User: The target is a thioredoxin-like fold domain-containing protein from a marine sediment metagenome.

Target sequence: MKPNKVSITIISIPDCPPCDKLKIIIDDLLANNKFLKKYVTEVSIKRFSKKHNEFPVFQIYNNETGNLVYEVIGCYGQATVFWKLIKWIMPNGK

Starting binder: NEEEEEEEDEEIIELYVEVLTFMFSLMEYLKENKDDEEKKEELKKDEEHLKEMIEFIREKRSPRIIKKIIEYLIKNNDELQEKIIELLIEIL

In silico complex, binder last:
Amino acid sequence: MKPNKVSITIISIPDCPPCDKLKIIIDDLLANNKFLKKYVTEVSIKRFSKKHNEFPVFQIYNNETGNLVYEVIGCYGQATVFWKLIKWIMPNGK
Amino acid sequence: NEEEEEEEDEEIIELYVEVLTFMFSLMEYLKENKDDEEKKEELKKDEEHLKEMIEFIREKRSPRIIKKIIEYLIKNNDELQEKIIELLIEIL
């Protein structure tokens, strides 16, 4: 029943408008949503030097376990970001 | 144990209010952008998520929690409070 604290990682590259858009979406959600701000404790941007074909990569980690619980490639709309965060913050989520 | 139950209620109330508020904003966004062909696939995913949010509200509706959600909305004097309360009623 108790919500999980989570961390967001954005894997990004230079000159990446969709990476910038994803960061803005996340910042806006956290600025406008007290519940998300309470349970999303970290937002990290990592520059990736390994070969990846597509960016950004949006990742959610569970803070207690340290496990990656969600990963998607690309920039989706704020409803997708919002709802995935809610899902992984609430362990009994439906 | 009433004190623990009230703390859990506050977190649940905050969650429901945030989901309802986001749903209202999402519904307005969908109306504003319904004819934008460049966003067509994004909007389709947004509509699917809206349906999931509706089901989330419907599945966890207890009279006690619904009453507290309404009291929270009225107490905070949000400019959108009447519209969000109307949305909640339509969902139920």

All structures and effects here are computed predictions, with no binding measured.

Does H49→L do anything to predicted binding at all?

Model: Yes, it weakens it. H49, on the binder's second helix, lies against target A79, T80 and W83 and hydrogen-bonds to T80. Leucine touches the same residues but cannot make that bond, which probably matters here. The binder also shifts, losing the salt bridge from its E14 to target K38.

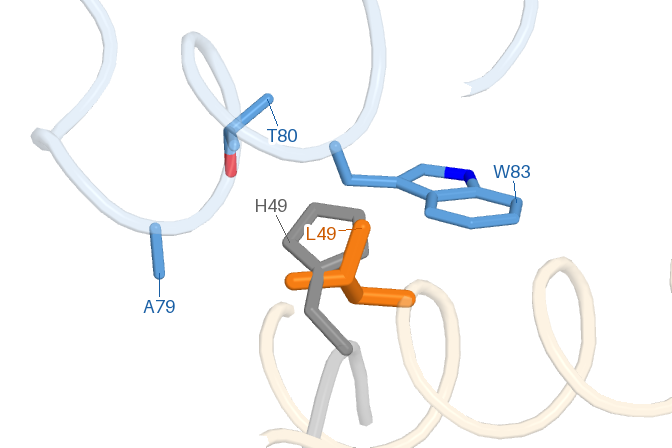
H49→L beside target A79, T80 and W83, with the old side chain gray, the new one orange and target residues blue. These views use one predicted model apiece and draw its polar contacts as dashes; the description keeps to bonds found in a majority of the models.

User: Is V19→W with K45→L a help, a hindrance or neither?

Model: A large hindrance, by prediction. In the parent, V19 on the first helix rests against target W83, while K45 on the second only grazes target Y76. The mutant has no reliable placement on the target. Tryptophan may be too bulky for valine's space, but the two mutations cannot be separated.

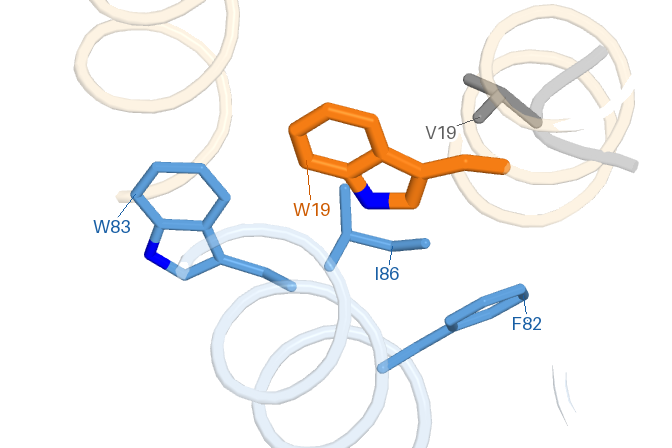
V19→W with target F82, W83 and I86.

User: What verdict would you give L15→Y with M53→Y?

Model: Very unfavourable; predicted binding falls sharply. Binder L15 nestles against target F35, I86 and M90, and binder M53 against target F82 and W83. With both tyrosines, no convincing complex emerges. These hydrophobic patches may not accommodate rigid rings with polar tips, though either mutation could be responsible.

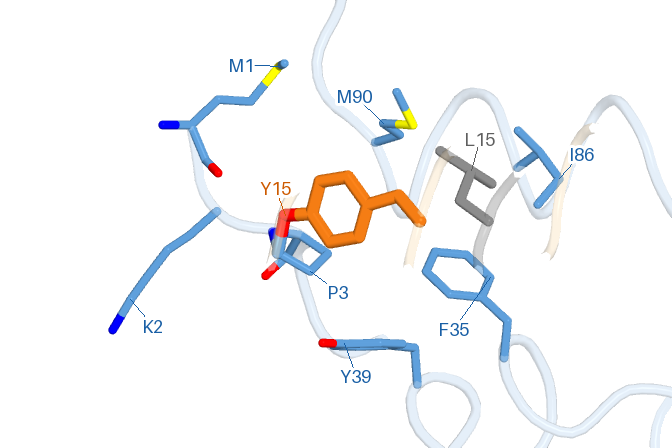
L15→Y with target residues including F35, Y39, I86 and M90.

User: Judge the E18→N, F22→Q mutant: does predicted binding drop?

Model: Yes, steeply. On the first helix, E18 hydrogen-bonds to target N33 and touches F35, while F22 sits among target L29, Q78, A79 and F82. The mutant finds no dependable binding position. Shortening one side chain could break a hydrogen bond, and making the other polar could cost hydrophobic packing, but their shares are unknown.

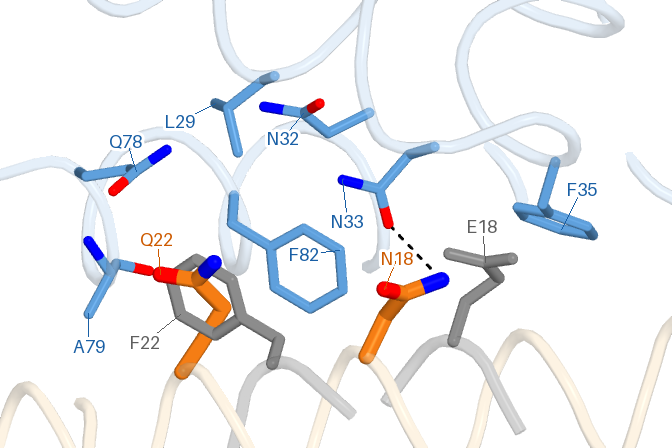
E18→N and F22→Q with target residues including L29, N33, F35 and F82.

User: Does F22→L alone do anything?

Model: Yes, it greatly weakens predicted binding. Replacing the ring that meets target L29, Q78, A79 and F82 leaves the binder without a trustworthy placement. Leucine is still hydrophobic, so this site seems to need phenylalanine's size or flat aromatic shape as well.

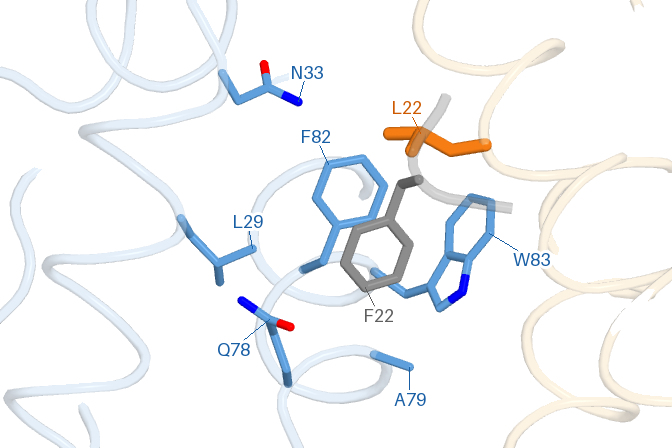
F22→L with target residues including L29, Q78, A79 and F82.

User: Could you give me your verdict on M27→E with H49→D: help, hindrance or neither?

Model: Neither, really, in the prediction. Position 27, on the first helix, makes no lasting target contact as either residue. D49 gives up histidine's contacts with target A79 and W83, but hydrogen-bonds to both the side chain and backbone of T80. The mutations could each be neutral or could cancel out. The parent stays unchanged.

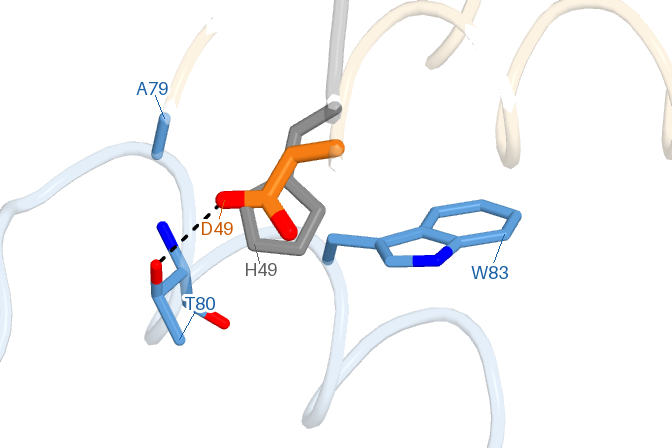
H49→D with target A79, T80 and W83.

User: What is your verdict on H49→D by itself?

Model: Favourable; predicted binding goes up, and this becomes the parent. D49 loses the contact with target W83 but keeps A79 and T80, adding a hydrogen bond to the T80 backbone. Since leucine does worse than histidine and aspartate does better, hydrogen bonding to T80 looks like this position's main job. Elsewhere, binder I12 gains target P3 and P91, while binder E14 trades its K38 salt bridge for contact with target F35.

The comparison also suggests that M27→E offsets the benefit, for reasons the contacts don't reveal.

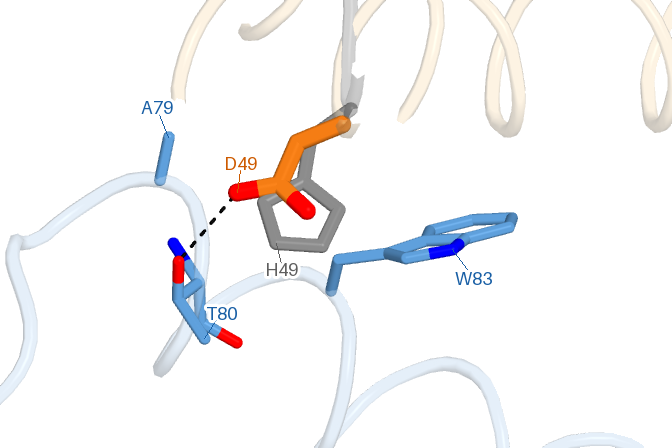
H49→D alone, with target A79, T80 and W83.

User: Judge E14→A with E52→Q: does predicted binding drop?

Model: No, it holds steady, and neither mutation is kept. Alanine on the first helix still touches target F35. On the second, glutamine preserves E52's packing and hydrogen bond with target W83 but loses its salt bridge to K87. Neither negative charge appears essential, at least when both go together.

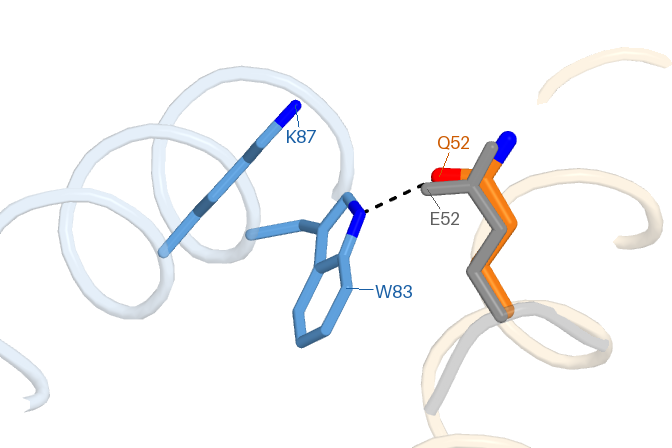
E52→Q with target W83 and K87.

User: Does F22→E change predicted binding at all?

Model: Yes, it weakens it greatly. In this parent, F22 covers target Q78, A79 and F82. Glutamate retains only F82, and the binder shifts, with its E11 and I12 losing target P3. A charged group is probably a poor fit for this largely nonpolar surface, and, like leucine, glutamate lacks the broad ring.

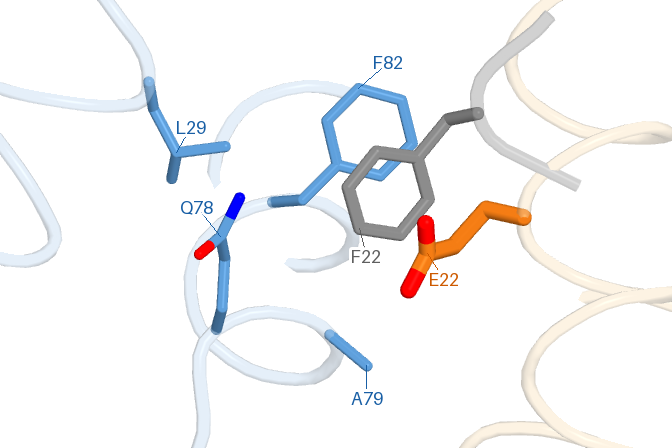
F22→E with target L29, Q78, A79 and F82.

User: Would you call E11→D with E18→Y a help, a hindrance or neither?

Model: A major hindrance to predicted binding. On the first helix, E11 touches target P3, whereas D11 forms a salt bridge with target K38 and a hydrogen bond to Y39. Y18 still touches target N33 but loses glutamate's hydrogen bond to it, and exchanges F35 for F82. Since D11 gains polar contacts, tyrosine is the likelier culprit, though this pair cannot establish that.

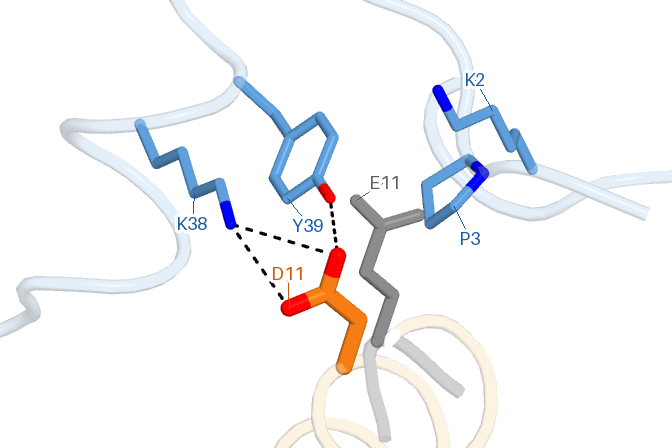
E11→D with target K2, P3, K38 and Y39.

User: What verdict would you give E11→Q with M53→L?

Model: Strongly unfavourable; predicted binding goes far down. The parent's E11 touches target P3 and its M53 lies against target F82 and W83, but the mutant has no credible docked arrangement. Branched leucine may fit those rings less well than flexible methionine, or removing a negative charge near target K38 may hurt.

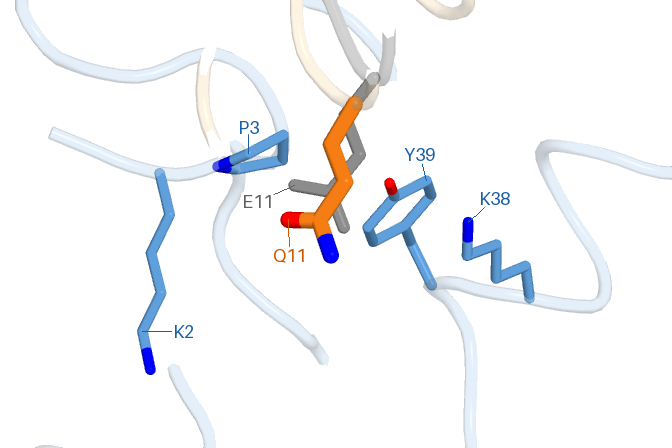
E11→Q with target K2, P3, K38 and Y39.

User: Judge the E11→G, E14→K mutant: does predicted binding fall?

Model: Yes, drastically. These first-helix glutamates touch target P3 and F35 respectively, and without them the binder's position becomes uncertain. Glycine can destabilise a helix, and swapping two acids for glycine and lysine makes this stretch more positive near target K2 and K38. Either effect could contribute.

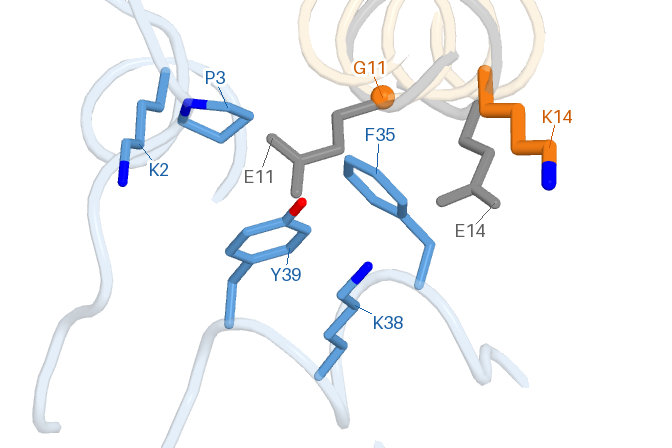
E11→G and E14→K with target K2, P3, F35, K38 and Y39.

User: Does K45→Q do anything to predicted binding?

Model: Yes, it weakens it. In this parent, K45 leans on target T80, one helical turn from binder D49. Glutamine only brushes T80, perhaps because it lacks lysine's reach. Binder I12 also loses target P3 and P91, and binder V19 loses W83, so the cost may extend beyond the mutated site.

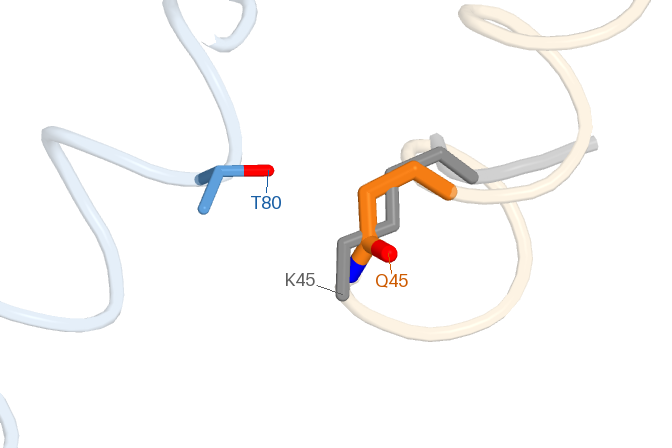
K45→Q with target T80.

User: Could you say whether N76→E is a help, a hindrance or neither?

Model: Neither, as modelled. This binder loop position has no consistent target contact before or after, which probably explains the tolerance. The salt bridge between binder E14 and target K38 returns without a clear benefit, and the mutation is not carried forward.

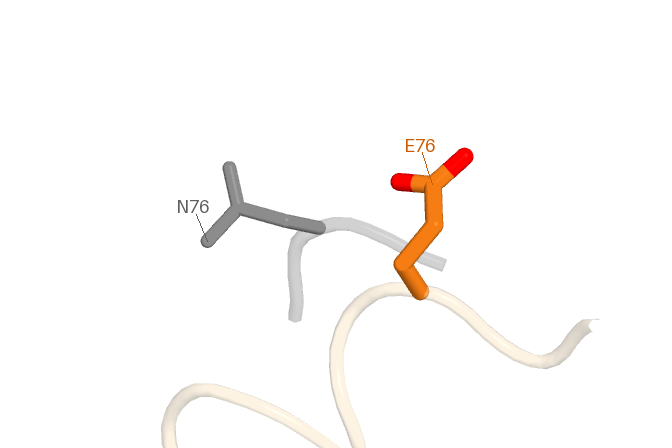
N76→E, with no target residue close enough to be drawn.

User: What verdict does F56→L get?

Model: Very unfavourable; predicted binding plunges. F56, on the second helix, spans target W83 and M90. With leucine, the binder has no well-defined place on the target. As at position 22, a smaller aliphatic side chain apparently cannot replace the ring's broad contact surface.

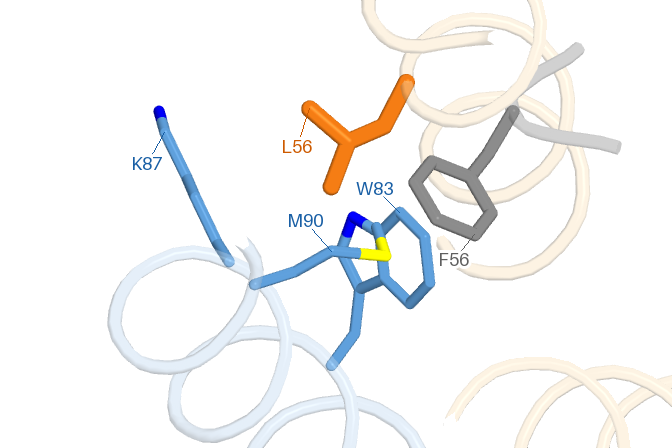
F56→L with target W83, K87 and M90.

User: Judge E11→D with L15→M: does predicted binding drop?

Model: No, it climbs, and both mutations are kept. Where E11 touches target P3, D11 settles against target F35, K38 and Y39, with a salt bridge to K38 and a hydrogen bond to Y39. M15 retains leucine's contacts with target F35 and M90 and adds I86, plausibly because its flexible chain follows that surface. Binder E18 also moves its hydrogen bond from target N33 to the K34 backbone.

Neither mutation can take sole credit. Still, D11 makes the same polar contacts in the much poorer mutant with E18→Y, which adds to the suspicion against that tyrosine.

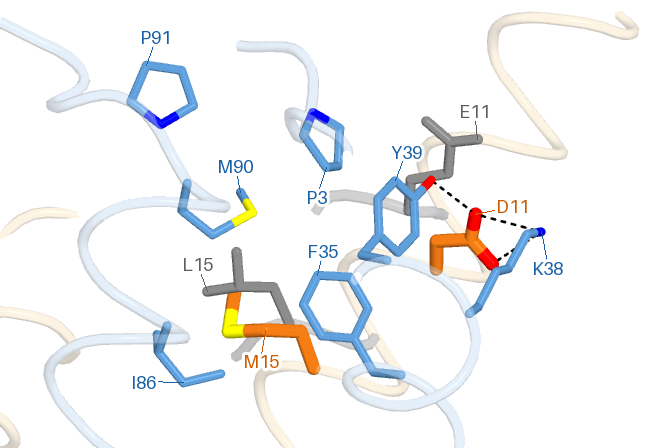
E11→D and L15→M with target residues including F35, K38, Y39, I86 and M90.

User: Which design is best overall?

Model: The one carrying E11→D, L15→M and H49→D. It is predicted to bind far better than the starting design, with a confidently modelled interface.

Final sequence: NEEEEEEEDEDIIEMYVEVLTFMFSLMEYLKENKDDEEKKEELKKDEEDLKEMIEFIREKRSPRIIKKIIEYLIKNNDELQEKIIELLIEIL

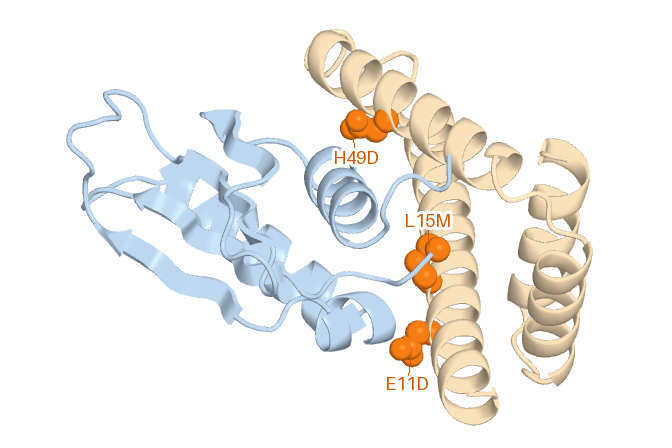
The final complex, with the target pale blue, the binder pale orange and side chains that differ from the start as orange spheres.

User: What does this target want from a binder?

Model: The predictions favor two helices covering a hydrophobic surface formed by target F35, A79, F82, W83, I86 and M90. The clearest requirements are binder F22, against target Q78, A79 and F82, and binder F56, against target W83, I86 and M90. Both need more than leucine offers. Binder M15, V19 and M53 complete the packing with nonpolar side chains of moderate size.

Around that core, the predictions favor a short hydrogen-bond acceptor, aspartate, at binder position 49 for target T80, with K45 alongside. Binder D11, accompanied by M15, suits target K38 and Y39, while binder E18 bonds to the target backbone at K34 and F35. The charges of binder E14 and E52 seem dispensable, and loop position 76 tolerates glutamate.

They argue against removing either phenylalanine, putting leucine at 49 or replacing K45 with glutamine. With less certainty, because the evidence comes from paired mutations, they also discourage bulky aromatics at 15, 18, 19 and 53, and losing the acid at 11.